The target was thioredoxin domain-containing protein 17 from Hymenoptera.

Target sequence: MVRCLRLQGYENFLKYVDDLETAESVYILYTGTKLPDTGKSWCPDCVEADPFIEQGFEAAPEETQLIIVEVGDRSFWKDRNCPFRTNPITRLKVLPTLIKWNTEKRLEGDQLLKPELIDMLITEDD

Starting nanobody (numbered sequentially, not by an antibody scheme): DVQLVESGGGLVQPGGSLRLSCAASESISSVKMLAWYRQGPGEQRELVAVIMPGDFTAYADSVKGRFTISRDNAKNMVYLLMSNLRPEDTAVYYCNRFYSTPWGQGTQVTVSS

Predicted structure:
């Protein structure tokens, strides 16, 4: 069972990673914010990917950390000046996006529907 | 709080090079992430380069391949080496932690023929 944390928005993401210890494997999933009325993300691709991501991290080492960042509402995300899109670390083009923190490795969009790609991201050495 | 003071800006011709320096008031050896930002005329401040633990770096697409961020923990310095400068690189450049306030005064870089 990996350590899982959910963060809301860009400022909380920045604050958290600014002090983040890098001794352990850390993965960050960027996803659409859950709607209060439904409890589901406004992002249908994110909802579709969720079970594959959950299954992939079930097999990860217990020291593995998964941070889920809800990027904000749909209008915030679709603004081309959205800070998640312009930040050189995140440089998001699509949701969902899963990155291995402090590396160049990431999976985007429908790559997250492929269990073999998720498994490779988690088990591949740097 | 660590105070960061930028210097090294100036007027340079297109295609030129410039190295910006950022002096910290205290040791930065425990600071995980350090960054350079810039703010052009009438624009919002943007993050252009980050250096992370293990000397992993990330760059905005607009500067990748032309700018290099580095740090020297022994001297409490952060640097930004800028090469092949373009007029659109004209901005006030700021050094800061990845998430921190307040901002320093910055250092002006002007690229003009």

All structures, and all verdicts on whether a mutation strengthened, weakened or maintained binding, were computed rather than measured.

## Variant 1: A58S

A58S, in CDR2 of the starting nanobody, was predicted to diminish binding sharply. The alanine had rested against P88 and I89 in a target loop, and with serine the binder could not be placed reliably. A hydroxyl probably suited this nonpolar patch poorly. The starting design remained the reference.

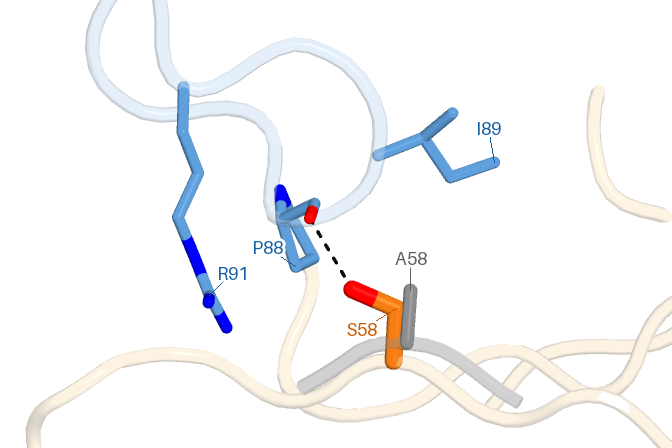
A58S is shown with the old side chain in gray, the new one in orange, and target residues P88, I89 and R91 in blue. Throughout, dashed lines are the polar contacts of just the one model drawn; the text follows the consensus of the predictions, so the two can differ.

## Variant 2: M33I

The CDR1 mutation M33I outperformed the reference in silico. Methionine had leaned on the target's W101, whereas isoleucine only grazed V17, D18 and W101. Elsewhere, binder F98 gained a contact with target N87. The shorter, branched side chain may have helped by letting its neighbours settle, since it did little packing against the target itself. M33I was carried forward as the new reference.

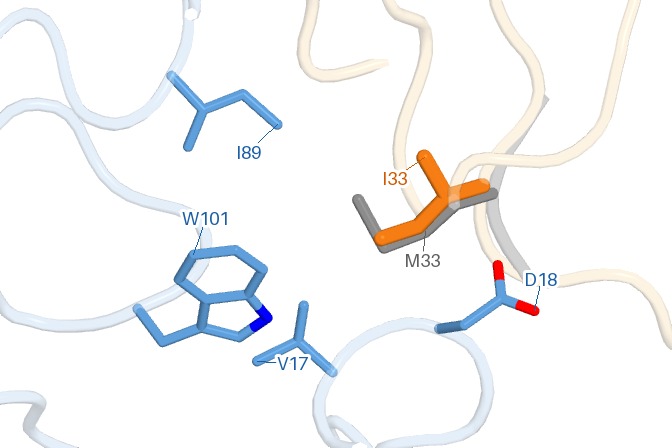
M33I is shown with target residues V17, D18, I89 and W101.

## Variant 3: M52R

With M52R in CDR2, predicted binding was much weaker. Methionine had nestled against the target's I89, W101 and N102, and the arginine variant yielded no dependable model of the complex. Burying a charge beside isoleucine and tryptophan was probably costly. The mutation was dropped.

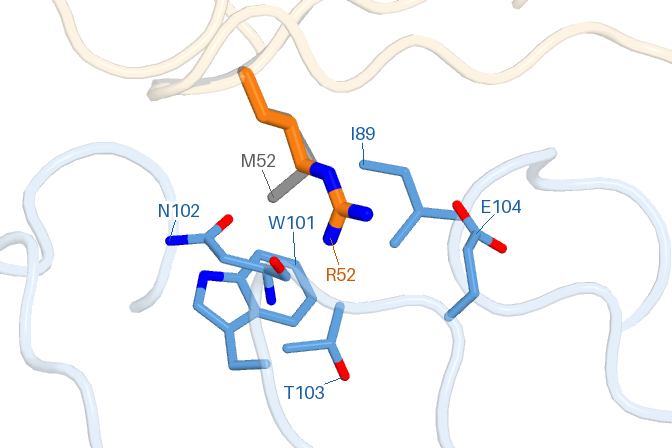
M52R appears beside target residues I89, W101, N102, T103 and E104.

## Variant 4: Y99I

Y99I in CDR3 underperformed in silico and was not kept. In the reference, tyrosine lay along E11, L14, K15 and D18 of a target helix and hydrogen-bonded to E11. Isoleucine still met L14, K15 and D18 but no longer reached E11, and the backbone hydrogen bond between binder F98 and target D18 also disappeared. A compact hydrophobic residue apparently did only part of the tyrosine's job.

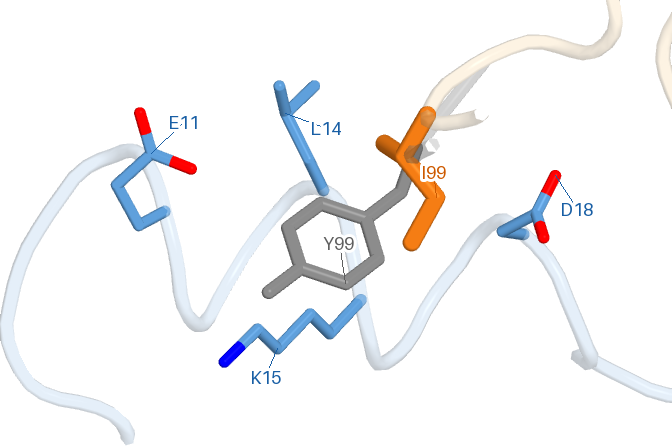
Y99I is drawn with target residues E11, L14, K15 and D18.

## Variant 5: Y99K

The modelled interaction got far weaker with Y99K. Tyrosine had covered the target helix from E11 to D18, but the lysine variant had no trustworthy placement. Although that helix carries acidic residues, a flexible, positively charged chain seemed a poor substitute for the ring and its hydroxyl. The reference kept Y99.

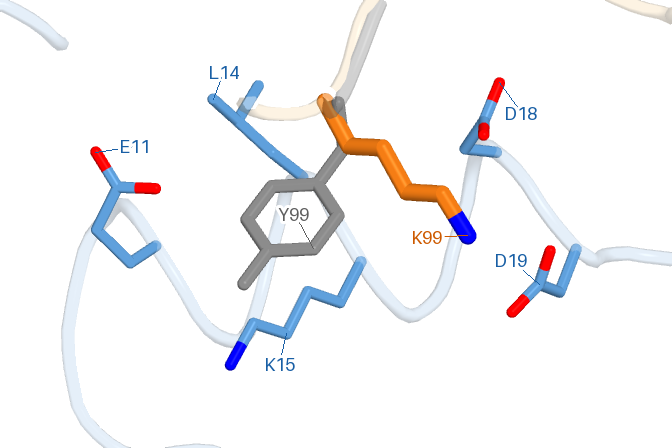
Y99K is shown near target residues E11, L14, K15, D18 and D19.

## Variant 6: Y59W

Y59W in CDR2 was predicted to be highly damaging and was discarded. Tryptophan preserved the backbone hydrogen bond that tyrosine had made with target R91, but the one between binder P53 and target N102 was lost. The contacts at position 59 did not explain the result, though the larger ring may have shifted CDR2.

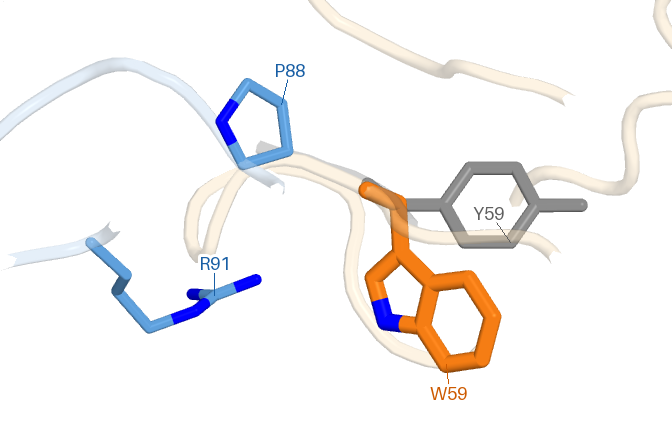
Y59W appears with target residues P88 and R91.

## Variant 7: R97G

Predicted binding was far weaker after the CDR3 mutation R97G. Arginine had formed salt bridges with the target's D18 and D19, while glycine made no lasting contact. The backbone hydrogen bond from binder P53 to target N102 went too. Removing the positive charge facing this acidic pair was the likely cause, perhaps compounded by a more flexible loop. R97 stayed.

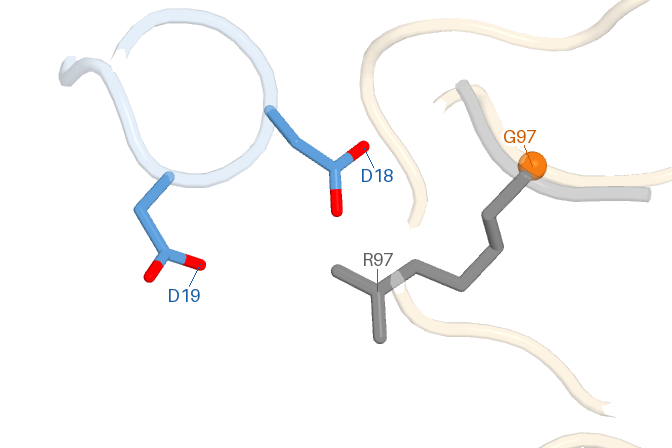
R97G is drawn beside target residues D18 and D19.

## Variant 8: F98L

F98L in CDR3 was predicted to boost binding. Phenylalanine had touched the target's L14, V17, D18, N87 and I89. Leucine retained L14, D18 and I89, along with the backbone hydrogen bond to D18. Meanwhile, binder K32 lost its salt bridge to target E21, and binder A58 lost touch with target I89.

These losses did not account for the improvement, although leucine may have fitted more easily between the target's helix and loop. The reference became M33I/F98L.

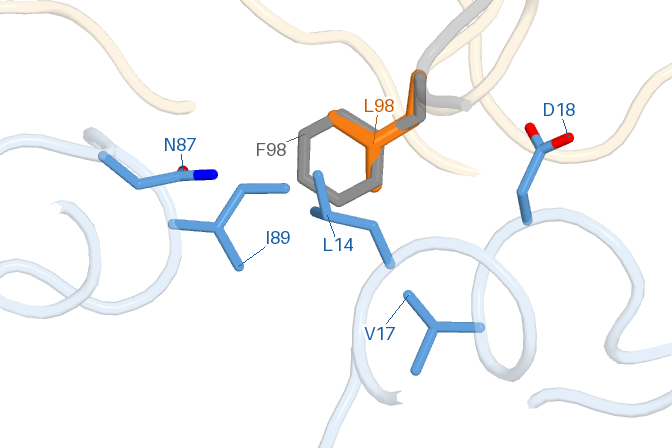
F98L is shown among target residues L14, V17, D18, N87 and I89.

## Variant 9: A58L

With A58L in CDR2, the modelled interaction got stronger. Alanine by then reached only P88 of the target, whereas leucine lay against both P88 and I89. Together with the serine result, this suggested that the patch favored a nonpolar side chain long enough to cover it. The mutation was kept, making M33I/A58L/F98L the reference.

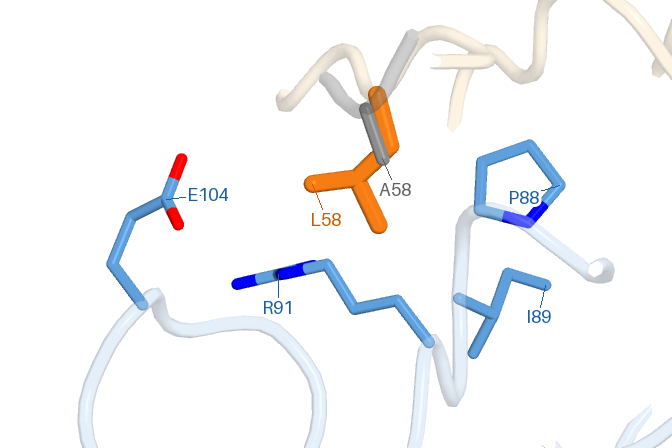
A58L appears with target residues P88, I89, R91 and E104.

## Variant 10: R97L

R97L in CDR3 underperformed the reference by a wide margin in silico. Arginine had been paired with target D18 in a salt bridge, and with leucine no reliable binding arrangement emerged. As neither glycine nor a sizeable hydrophobic residue could stand in, the charge was probably what mattered. Arginine was retained.

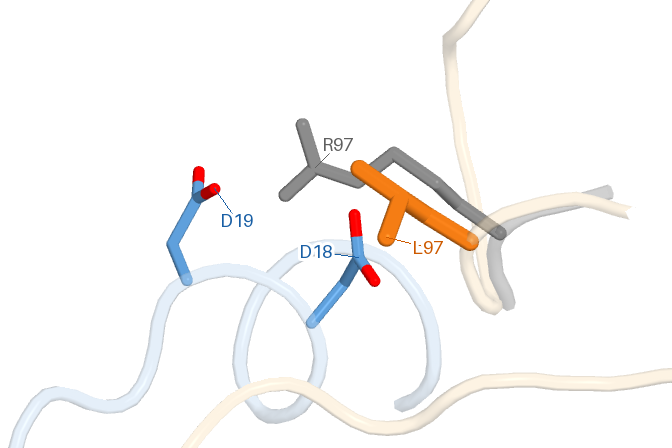
R97L is shown with target residues D18 and D19.

## Variant 11: Y59R

The CDR2 mutation Y59R was predicted to diminish binding greatly and was set aside. In this reference, tyrosine only brushed target P88, while the arginine variant made a backbone hydrogen bond to target R91. That exchange left the drop unexplained. Given the tryptophan result, tyrosine may have been supporting the nanobody's own local structure.

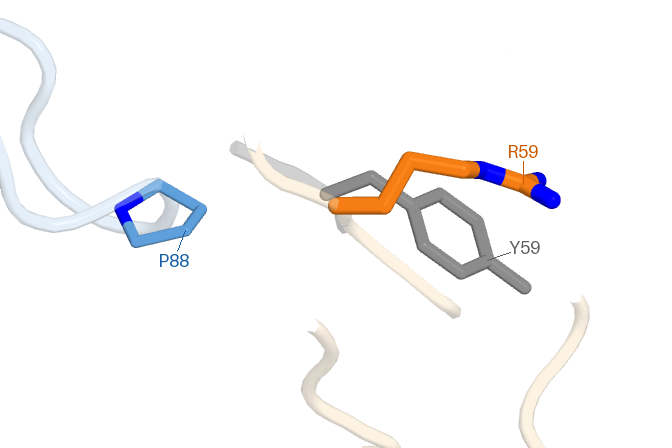
Y59R is drawn next to target residue P88.

## Variant 12: Y99K

Y99K came up again, this time on M33I/A58L/F98L, and predicted binding was weaker. Lysine contacted the target's K15 and D18 but gave up tyrosine's packing against E11 and L14 and its hydrogen bond to E11. The penalty was milder than before, yet in both backgrounds a positive charge appeared unable to make up for the ring. The reference was unchanged.

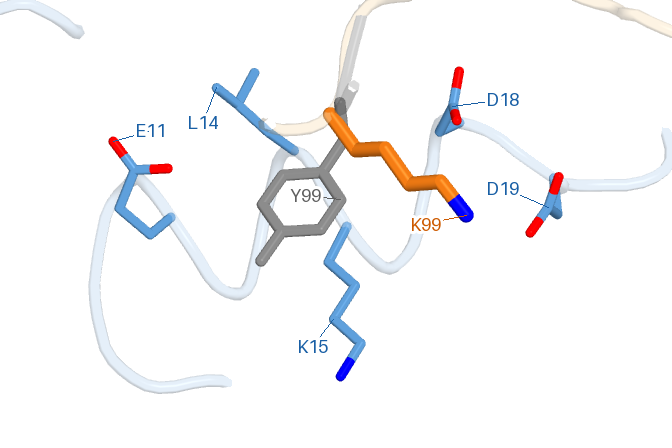
Y99K appears alongside target residues E11, L14, K15, D18 and D19.

## Variant 13: I33F

I33F in CDR1 made the modelled interaction much weaker. Isoleucine had sat in light contact with the target's V17, D18 and W101, and the phenylalanine variant could not be positioned with any certainty. A rigid aromatic ring may have needed more room than this site offered. I33 was kept.

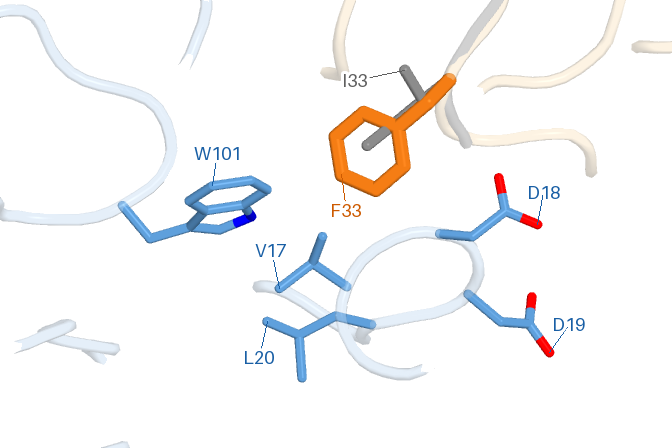
I33F is laid onto the earlier design's pose, with target residues V17, D18, D19, L20 and W101.

## Variant 14: L98Y

In CDR3, L98Y was predicted to be severely damaging. Tyrosine kept leucine's contacts with the target's L14 and I89, added V17 and N87, and hydrogen-bonded to N87. However, it lost both the packing and the backbone hydrogen bond with target D18. The larger, polar-tipped ring may have drawn the binder's backbone away from D18, a cost that the new bond did not seem to repay. Leucine remained.

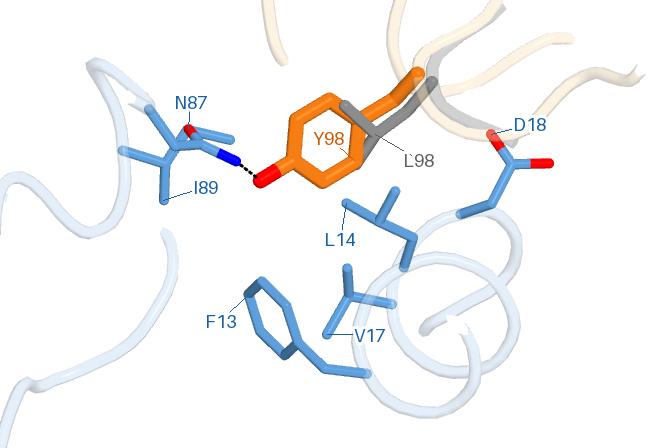
L98Y is shown among target residues F13, L14, V17, D18, N87 and I89.

## Variant 15: I33Y

The CDR1 variant I33Y heavily underperformed in silico and was dropped. Where isoleucine had skimmed the target's V17, D18 and W101, tyrosine pressed against D18 and W101 and hydrogen-bonded to W101. Elsewhere, hydrogen bonds were lost between binder P53 and target N102 and between binder Y99 and target E11. Like the phenylalanine result, this suggested that bulk here pushed the rest of the interface out of alignment.

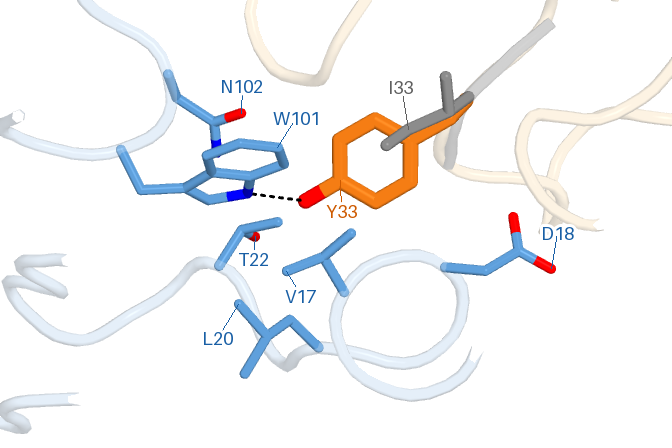
I33Y appears with target residues V17, D18, L20, T22, W101 and N102.

## Variant 16: Y99Q

Y99Q in CDR3 was predicted to diminish binding, so it was not adopted. Glutamine maintained contact with the target's L14, K15 and D18, but tyrosine's packing and hydrogen bond with E11 were gone. Isoleucine, lysine and glutamine had now all failed to reproduce that link, which pointed to the value of a long, flat side chain ending in a hydroxyl.

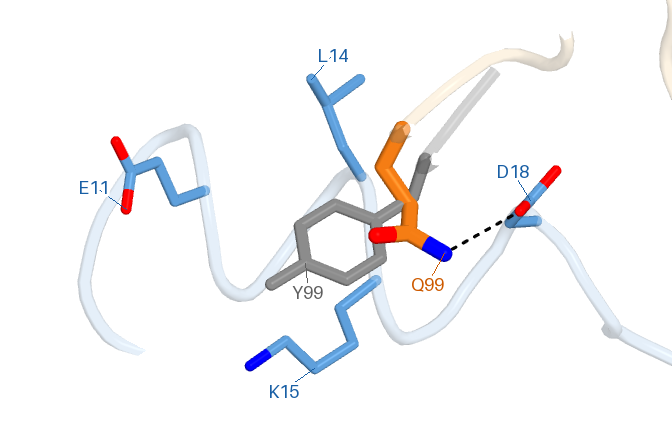
Y99Q is drawn with target residues E11, L14, K15 and D18.

## Variant 17: M52I

Predicted binding was much weaker with M52I in CDR2. Methionine had spanned the target's I89, W101 and N102, while isoleucine reached only I89. The hydrogen bonds from binder P53 to target N102 and from binder Y99 to target E11 also vanished. Hydrophobicity alone seemed insufficient: in light of the arginine result, the site appeared to need both reach and an uncharged chain. M52 stayed.

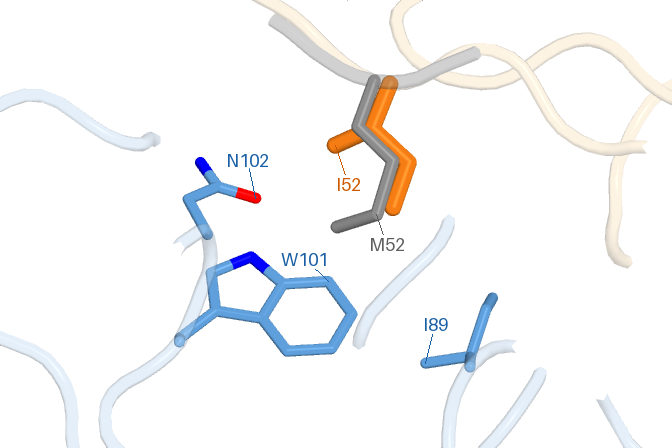
M52I is shown beside target residues I89, W101 and N102.

## Variant 18: F56V

The modelled interaction weakened sharply with F56V in CDR2. Phenylalanine had lain across the target loop formed by N102, T103 and E104, but valine scarcely reached N102. Binder M52 also lost its contact with that asparagine. The broad ring probably supplied a surface that a small aliphatic group could not, and the reference kept it.

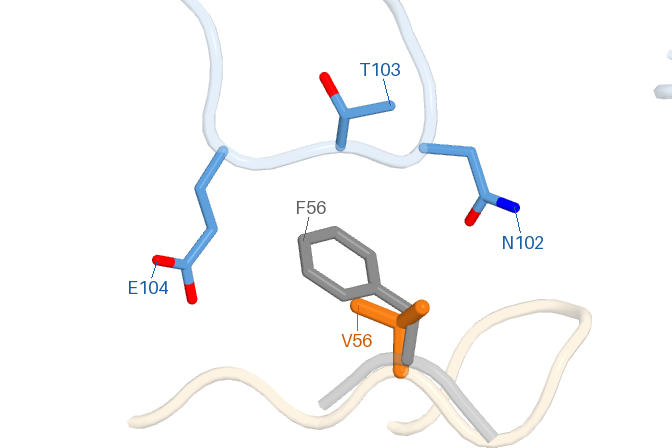
F56V appears with target residues N102, T103 and E104.

## Variant 19: F56S

F56S underperformed in silico, though less severely than F56V. Serine likewise traded the ring's packing across the target's N102, T103 and E104 for a glancing contact with N102. Binder M52 kept its hold on target N102 this time, which may explain the smaller penalty. The mutation was not carried forward.

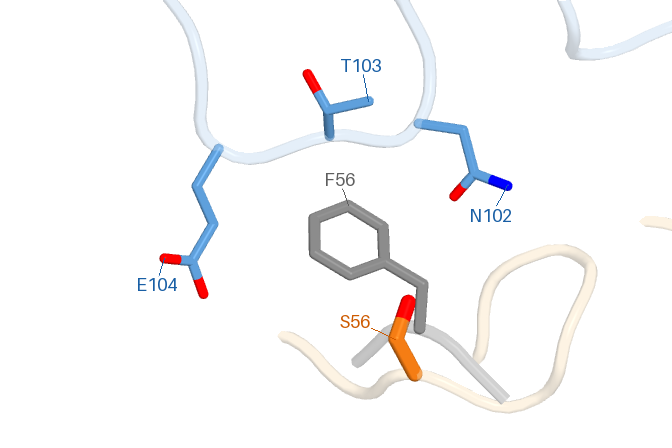
F56S is drawn beside target residues N102, T103 and E104.

## The final design and what the target favors

The best design overall was M33I/A58L/F98L. Its predicted binding was far stronger than that of the starting nanobody, and its interface was modelled with confidence.

Final sequence: DVQLVESGGGLVQPGGSLRLSCAASESISSVKILAWYRQGPGEQRELVAVIMPGDFTLYADSVKGRFTISRDNAKNMVYLLMSNLRPEDTAVYYCNRLYSTPWGQGTQVTVSS

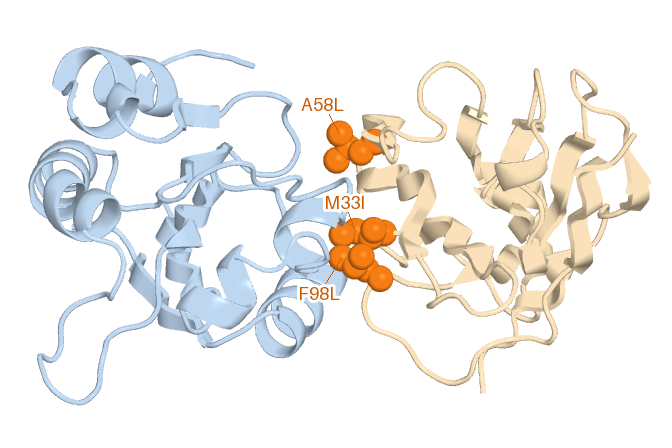
The whole final complex is shown with the target in pale blue, the binder in pale orange and the side chains of M33I/A58L/F98L as orange spheres.

Along the target helix, the predictions favored a CDR3 with arginine at 97 to pair with target D18, leucine at 98 to fit between target L14 and I89 while keeping its backbone bond to D18, and tyrosine at 99 to cover the helix and hydrogen-bond to target E11.

Against the target loops, they favored a largely nonpolar CDR2: a long, uncharged methionine at 52 for target I89, W101 and N102, an aromatic ring at 56 for target N102 to E104, and leucine at 58 for target P88 and I89. Binder K32, L47, V50 and P53 also contacted the target in the final model, with K32 again salt-bridged to target E21, but none of them was varied.

The predictions disfavored aromatic bulk at binder position 33, where a compact isoleucine did best, and tyrosine at 98. They also argued against serine at 58, a charged or shorter side chain at 52, loss of the positive charge at 97, and removal of the rings at 56 or 99. Binder Y59 was best left alone despite its slight contact with the target. A new local hydrogen bond was no guarantee of stronger predicted binding, particularly when existing ones were lost.